# Nanobody substitutions against a DUF7674 domain-containing protein

Target sequence: MNNTLKEYLSYFFILSNEIEILLNEFEHEWGEDEDPPYIFLFSKVGKVIANNISYCDDKERLEIFSHIESGINSGDEYLSTAVATGLIEALVNTSDGNPELWDRIEDYLGTESKKYALAWKNFGQ

Starting nanobody, numbered sequentially along the chain: QVQLQESGGGLVQPGGSLRLSCAASGRISGIGYASWFRQAPGKEREFVAVAIWVFGLTFYADSVQGRFTVSRDDAKNTVYLQMNSLKPEDTAVYYCAIRARVGGSGFNLYWGQGTQVTVSS

Backbone model:
Amino acid sequence: MNNTLKEYLSYFFILSNEIEILLNEFEHEWGEDEDPPYIFLFSKVGKVIANNISYCDDKERLEIFSHIESGINSGDEYLSTAVATGLIEALVNTSDGNPELWDRIEDYLGTESKKYALAWKNFGQ
Amino acid sequence: QVQLQESGGGLVQPGGSLRLSCAASGRISGIGYASWFRQAPGKEREFVAVAIWVFGLTFYADSVQGRFTVSRDDAKNTVYLQMNSLKPEDTAVYYCAIRARVGGSGFNLYWGQGTQVTVSS
């Protein structure tokens, strides 16, 4: 398991116990793989974040999306890709058909995070 | 409804080559990314490769780096895995997974049914 990505995800554990469970399940399924598909783990994490954002106050939302932006801007290619392709893609996909949820997410996205979110929103259109 | 069909597997000698295809049926308006996985009998599923066309990035497992190449043919909605310099340890069922948009709505992950690759003398 890549310790940089594990440490990054541990920030989100306070948001929901589901995220720690997802990490443990991923380690069980892929723990022997030298190159596990982190995009899939981060996609599941992004879905949990989207489903819980309505229970967060303004400060919590700012902190969550600041942490997401830091992942994009980390300089670690594996982390930034997992955030941009897994986590952010899942935020967009989970908000599909729910414009109120999308507006709440879009309002808090950092500059680089928003560029990736709009790319996912618009591909194949 | 989107269905994926893998093909191109078979029996090949060590050092040989195969090209796997993953053809999507149905109305796809775009492929965001595609992944290849493999599973040997009695073993856990293993990541092989991912191509993220939305951002132009491709990653390979260390065990296949330099030997395998992912590509696509957009006109045919088909993803390929070119496998060169095959080794007995590449023997597995190979699966494709595609994140695709259908008809301009949301997008989903689709899995193929698998194709057997056997590398043996």
């Amino acid at each position: 398991m890549n310790n940089t990505l594990k440490e990054y995800l541990s920030y989100f554990f306070i948001l929901s116990n589901e995220i720690e469970i997802l990490l443990n399940e991923f380690e069980h399924e892929w723990g022997e793989d030298e190159d596990p598909p982190y995009i899939f783990l981060f996609s599941k994490v992004g879905k949990v974040i989207a489903n819980n954002i309505s229970y967060c106050d303004d400060k919590e939302r700012l902190e969550i999306f600041s942490h997401i932006e830091s992942g994009i801007n980390s300089g670690d290619e594996y982390l930034s890709t997992a955030v941009a392709t897994g986590l952010i893609e899942a935020l967009v996909n989970t908000s599909d058909g729910n414009p109120e949820l999308w507006d709440r997410i879009e309002d808090y996205l950092g500059t680089e995070s928003k560029k990736y979110a709009l790319a996912w929103k618009n591909f194949g259109q | 409804q989107v269905q994926l069909q893998e093909s191109g597997g078979g029996l090949v000698q060590p050092g040989g080559s195969l090209r796997l295809s993953c053809a999507a049926s149905g109305r796809i308006s775009g492929i965001g990314y595609a992944s290849w996985f493999r599973q040997a009998p009695g073993k856990e599923r293993e990541f092989v490769a991912v191509a993220i066309w939305v951002f132009g990035l491709t990653f390979y497992a260390d065990s296949v780096q330099g030997r395998f190449t992912v590509s696509r043919d957009d006109a045919k909605n088909t993803v390929y895995l070119q496998m060169n310099s095959l080794k007995p340890e590449d023997t597995a069922v190979y699966y494709c997974a595609i994140r695709a948009r259908v008809g301009g709505s949301g997008f989903n992950l689709y899995w193929g049914q698998g194709t057997q690759v056997t590398v043996s003398s």

All structures and binding outcomes here are computed from modeled complexes rather than measured.

## Design 1

Following V54->T + F55->H + F59->H, how does the binder compare with the starting design?

Prediction: It binds far worse, with no reliable pose. In CDR2, V54 and F55 originally share a target patch around W120, while F59 rests against target E77 and T81. All three replacements are more polar, which probably weakens hydrophobic packing. The starting sequence remains the working design.

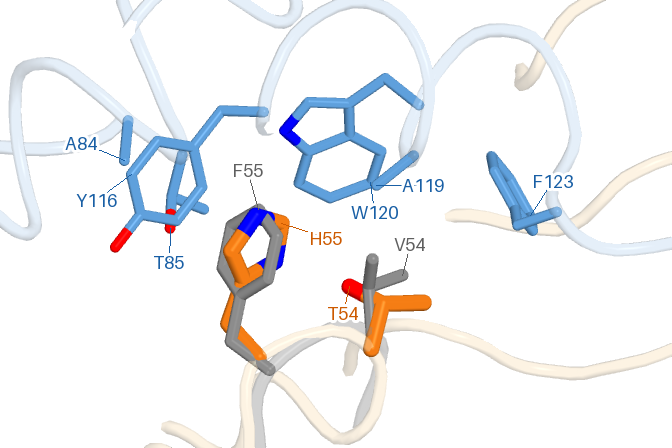
F55->H + V54->T laid onto the starting pose near target Y116, W120 and F123, with old side chains gray, new ones orange and target residues blue. The close-ups each come from a single predicted structure, whose polar contacts are dashed; the discussion ignores those that don't recur across predictions.

## Design 2

Does I52->S + F59->W + S105->M improve binding to the target?

Prediction: No, it makes binding worse. In CDR2, I52 packs against target I39 and T85, whereas the small, polar serine only grazes T85 and W120. W59 keeps target T81 but trades E77 for Y78, and CDR3 position 105 still just brushes target D96. Lost packing at 52 is a plausible cause.

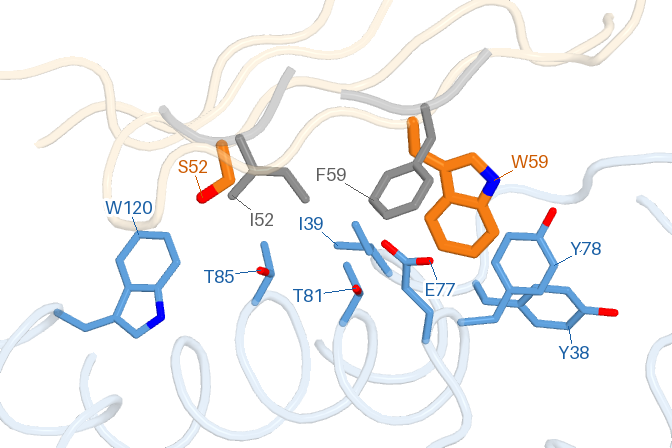
F59->W + I52->S beside target I39, E77, Y78, T81 and T85.

## Design 3

Which direction does affinity move with I52->L + F55->P + L109->S?

Prediction: Sharply downward, and the model cannot place the binder confidently. Proline removes the binder ring lying against target A84, T85, Y116 and W120. Serine removes CDR3's hydrophobic contact with target F40, and leucine reshapes the side chain facing target I39. Any of these could contribute.

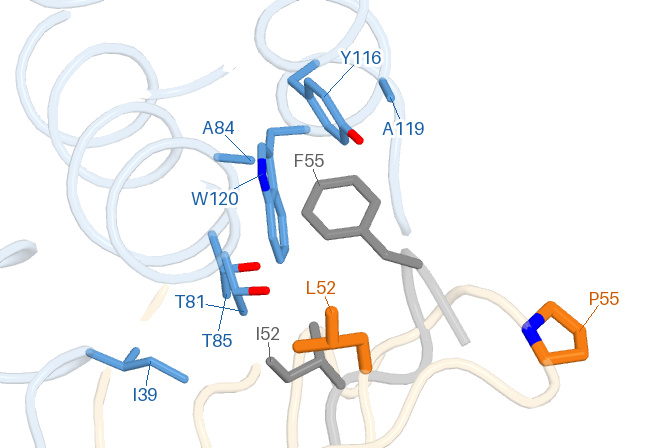
I52->L + F55->P near target I39, T85, Y116 and W120.

## Design 4

Will F59->A let the binder engage the target more strongly?

Prediction: No, far less strongly, with no dependable pose. Alanine cannot reach across target E77 and T81 as phenylalanine does. Because this substitution stands alone, it suggests that position 59 needs a sizable side chain.

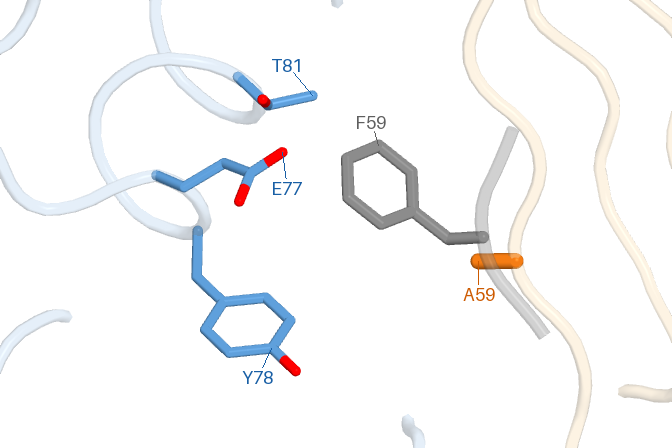
F59->A opposite target E77, Y78 and T81.

## Design 5

Following F59->Q + R101->T + G106->H, how does binding compare with the working design?

Prediction: It is far worse, and the pose is uncertain. R101 in CDR3 hydrogen-bonds to the backbone of target W120, K121 and F123, a reach threonine lacks. Glutamine makes position 59 polar, and histidine adds bulk where the G106 backbone bonds to target D96. These effects cannot be separated.

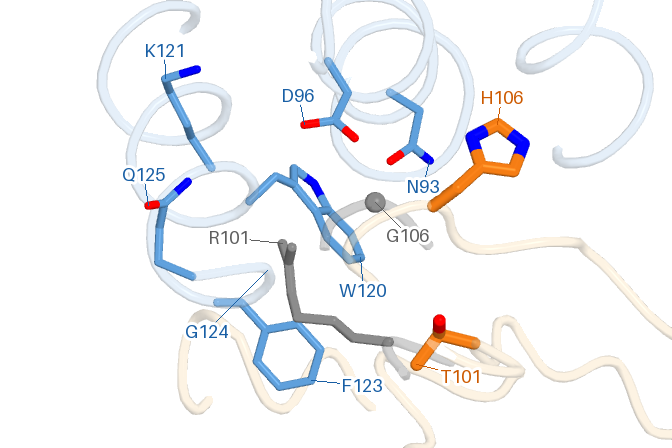
R101->T + G106->H near target D96, W120, K121 and F123.

## Design 6

Does F55->Y improve binding to the target?

Prediction: No, it makes binding far worse, leaving no convincing pose. Tyrosine adds only a hydroxyl to the ring nestled among target A84, T85, Y116 and W120. The site may lack room for that group, or a partner to offset the cost of burying it.

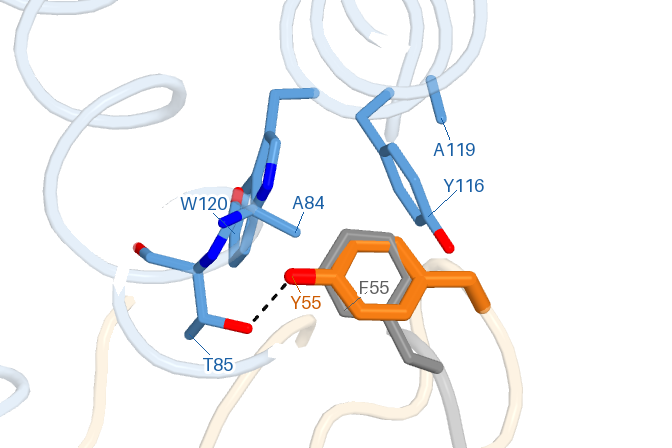
F55->Y among target A84, T85, Y116, A119 and W120.

## Design 7

Which direction does affinity move with S29->N + I31->T + F55->E?

Prediction: Steeply downward, with no settled pose. In CDR1, S29 hydrogen-bonds to the backbone of target G124, and I31 skims target F123. Glutamate at 55 brings a charge to a largely nonpolar site, a likely penalty, although the CDR1 substitutions may also matter.

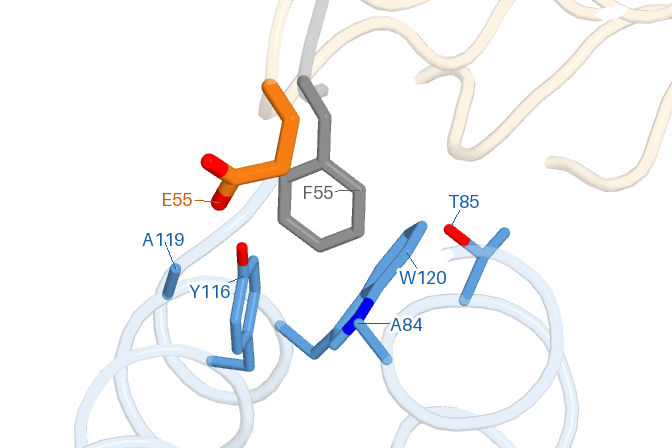
F55->E near target A84, T85, Y116 and W120.

## Design 8

Will G30->S + Y33->F + G106->P let the binder engage the target more strongly?

Prediction: No, much less strongly, and no trustworthy complex emerges. Y33 in CDR1 contacts target I39, F40 and T85, and phenylalanine retains its ring but not its hydroxyl. Replacing G30, near target F123, and G106, near target D96, may also restrict the shapes these binder loops can adopt.

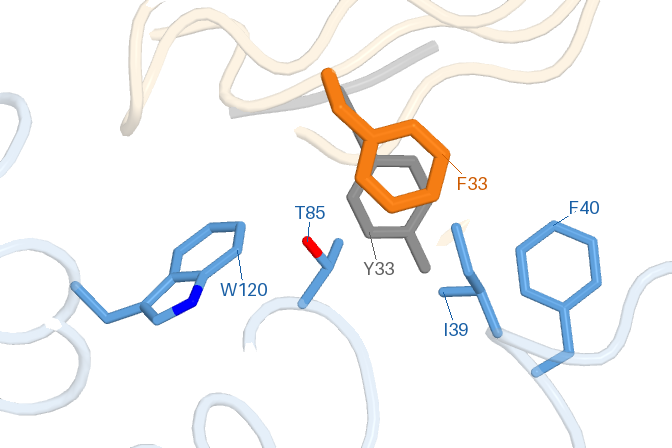
Y33->F near target I39, F40, T85 and W120.

## Design 9

Following F59->L, how does the binder compare with the working design?

Prediction: It binds comparably. Leucine preserves the packing against target E77 and T81, and the binder's L57 now leans on T81 too. Set beside the alanine result, this suggests that hydrophobic bulk matters more than aromaticity. The working design keeps F59.

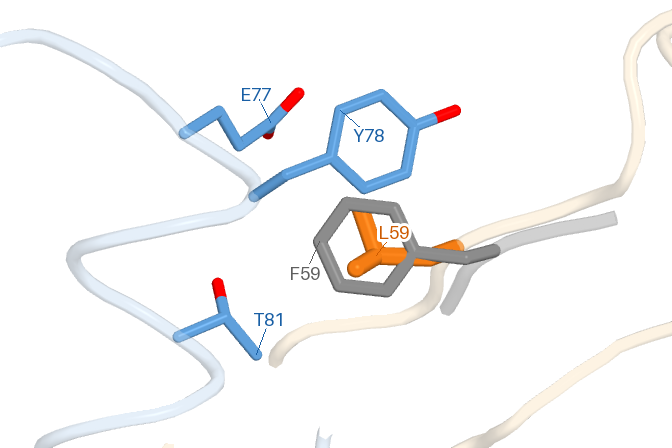
F59->L beside target E77, Y78 and T81.

## Design 10

Does S29->E improve binding to the target?

Prediction: No, binding is far worse and the pose is unresolved. Serine can donate a hydrogen bond to the backbone of target G124, while charged glutamate cannot. Its extra length and negative charge may also be unwelcome near this acidic target's chain end.

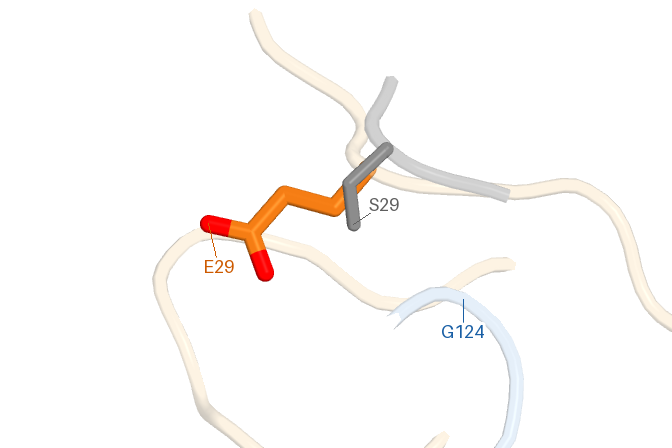
S29->E next to target G124.

## Design 11

Which direction does affinity move with R101->N + G104->F + S105->N?

Prediction: Far downward, without a credible pose. Asparagine is probably too short to reproduce R101's bonds to the target backbone. CDR3 residues G104 and S105 make only glancing contact with target Q125 and D96, respectively, but replacing them could alter the loop's shape.

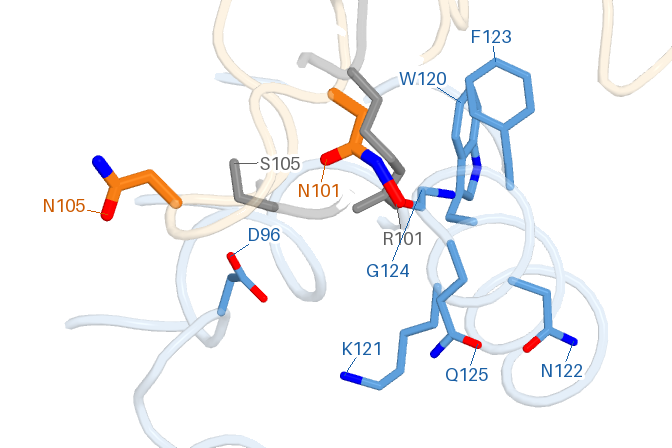
R101->N + S105->N near target D96, W120, K121, F123 and Q125.

## Design 12

Will L57->Y + G106->Y + L109->V let the binder engage the target more strongly?

Prediction: No, far less strongly, and the binder finds no clear placement. One tyrosine enlarges a CDR2 residue that grazes target T81, and the other replaces the glycine bonded to target D96. Valine shortens the side chain against target F40. Crowding and lost packing are both possible.

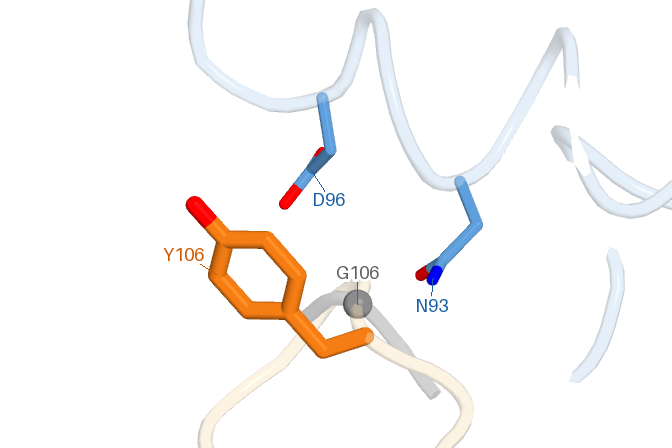
G106->Y near target N93 and D96.

## Design 13

Following S29->F + F55->W + S105->N, how does binding compare with the working design?

Prediction: It is much worse, with no reliable pose. Phenylalanine removes the hydroxyl that bonds to target G124, and asparagine alters a marginal contact with target D96. Tryptophan may be too large for F55's site beside target Y116 and W120, though this combination does not isolate it.

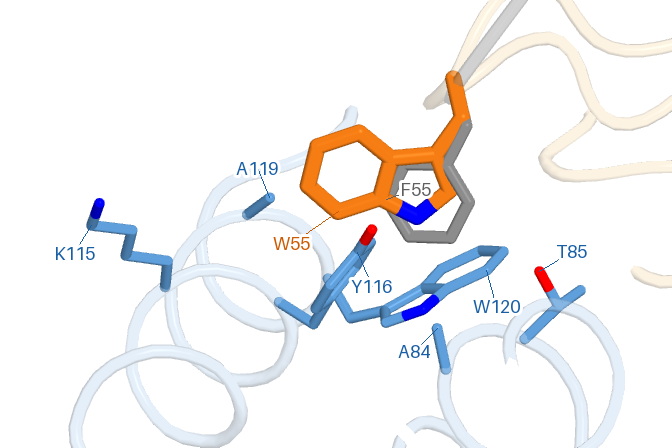
F55->W among target A84, T85, Y116 and W120.

## Design 14

Does R99->D improve binding to the target?

Prediction: Yes, by a large margin. R99 in CDR3 packs against target E89 and forms a salt bridge with it. Aspartate instead puts like charges close together, and the binder's F107 loses its packing against target N93. These contacts do not explain the gain. A shorter side chain might let the loop settle better, but that is conjecture. This becomes the working design.

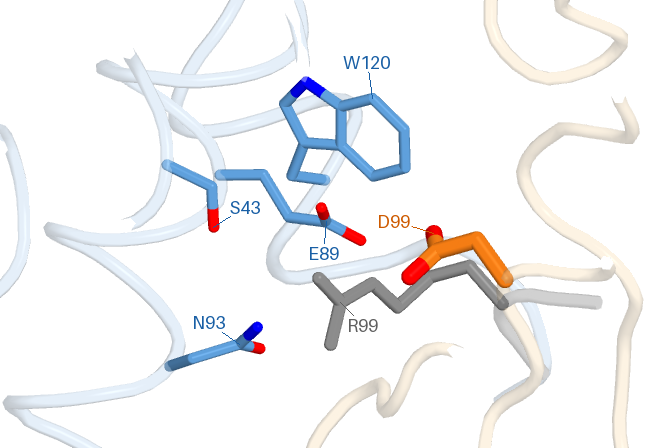
R99->D near target S43, E89, N93 and W120.

## Design 15

Which direction does affinity move with S29->F + Y33->L + G106->S?

Prediction: Downward. Y33's packing against target I39, F40 and T85 dwindles to faint contacts with I39 and T85, while position 29 grazes target G124 before and after. S106 adds a hydrogen bond to target D96, and CDR3 gains others nearby. However, R101 loses its bond to target K121, and F107 its contact with target E89. The lost packing seems to outweigh the new bonds.

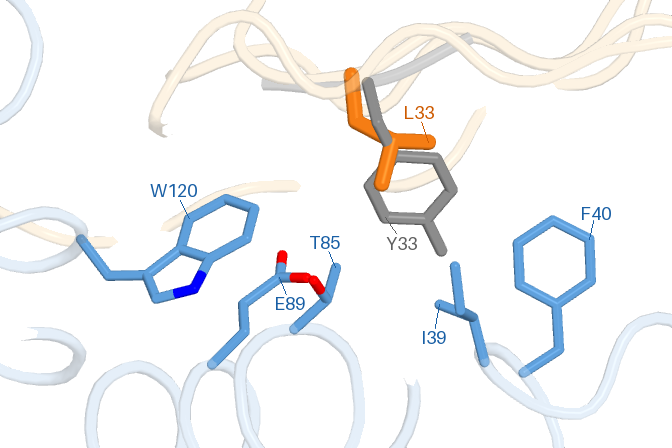
Y33->L beside target I39, F40 and T85.

## Design 16

Will I52->V + R101->G + L109->I let the binder engage the target more strongly?

Prediction: No, far less strongly. V52 still meets target T85 and I109 still meets target F40, but glycine gives up R101's bonds to the backbone of target K121 and F123. The binder's F107 also comes away from target W120. New packing by binder residues L57 and A97 does not compensate, and the missing arginine is the likeliest cause.

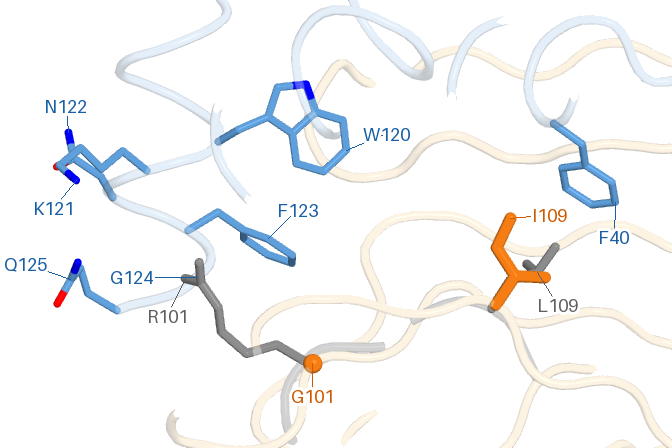
R101->G + L109->I near target F40, W120, K121 and F123.

## Design 17

Following G32->A + V54->P + L57->R, how does the binder compare with the working design?

Prediction: It binds better. Alanine's methyl turns a glancing CDR1 contact into packing against target W120 and F123. P54 keeps those two partners, though not target A119, and may stiffen CDR2. R57 packs against and hydrogen-bonds to target T81, where leucine had no steady contact.

Elsewhere, R101 gains packing on target F123 and F107 regains target N93, while F55 loses target A84 and T85. No single substitution can take the credit, and all three enter the working design.

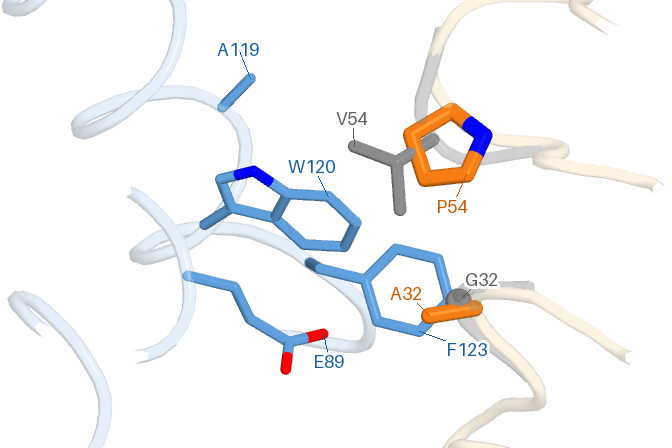
V54->P + G32->A beside target A119, W120 and F123.

## Design 18

Does W53->F + R57->Q + V102->D improve binding to the target?

Prediction: Yes. Q57 retains the hydrogen bond to target T81 without arginine's charge or packing. Neither position 53 in CDR2 nor 102 in CDR3 touches the target steadily, before or after, so the contacts leave the gain unexplained. All three substitutions are kept.

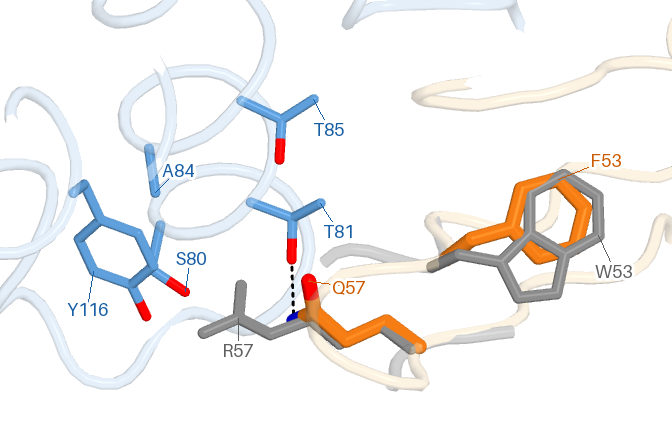
R57->Q + W53->F near target S80, T81, A84 and T85.

## The final design

Design 18 is the best overall, with a confidently modeled interface and far better predicted binding than the start. It carries G32->A + W53->F + V54->P + L57->Q + R99->D + V102->D.

Final sequence: QVQLQESGGGLVQPGGSLRLSCAASGRISGIAYASWFRQAPGKEREFVAVAIFPFGQTFYADSVQGRFTVSRDDAKNTVYLQMNSLKPEDTAVYYCAIDARDGGSGFNLYWGQGTQVTVSS

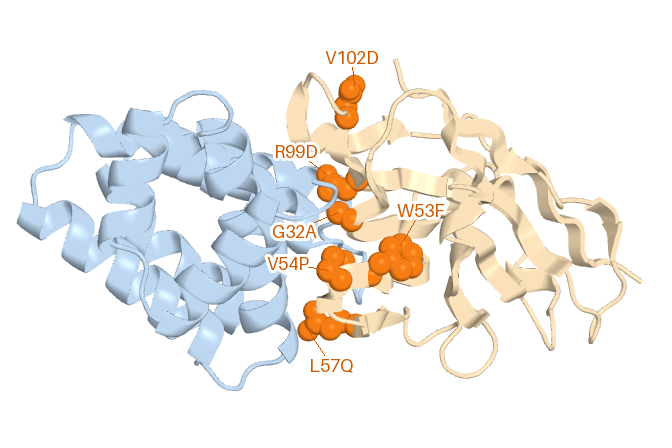
The whole final complex, with the target pale blue, the binder pale orange and side chains that differ from the start as orange spheres.

## What the predictions favor

The models favor close nonpolar packing around target W120 and F123, supplied by the binder's A32, P54, F55 and F107. Phenylalanine is preferred at 55, where even tyrosine fares badly. The adjoining target backbone is met by a long hydrogen-bond donor, R101, and a small one, S29.

Target I39 and F40 are covered by the binder's Y33, I52, L109 and framework W111, while framework F37 and R45 rest against target W30. Target E77 and T81 suit a sizable hydrophobe at binder position 59, phenylalanine or leucine, and the improved designs add a hydrogen bond to T81 from position 57.

At binder position 99, the predictions strongly favor aspartate over arginine despite nearby target E89, so a modeled salt bridge is not always worth keeping. They disfavor alanine at 59 and glutamate at 29. Evidence from combined substitutions also argues, less directly, against shortening R101, shrinking Y33 or placing bulky residues at 106.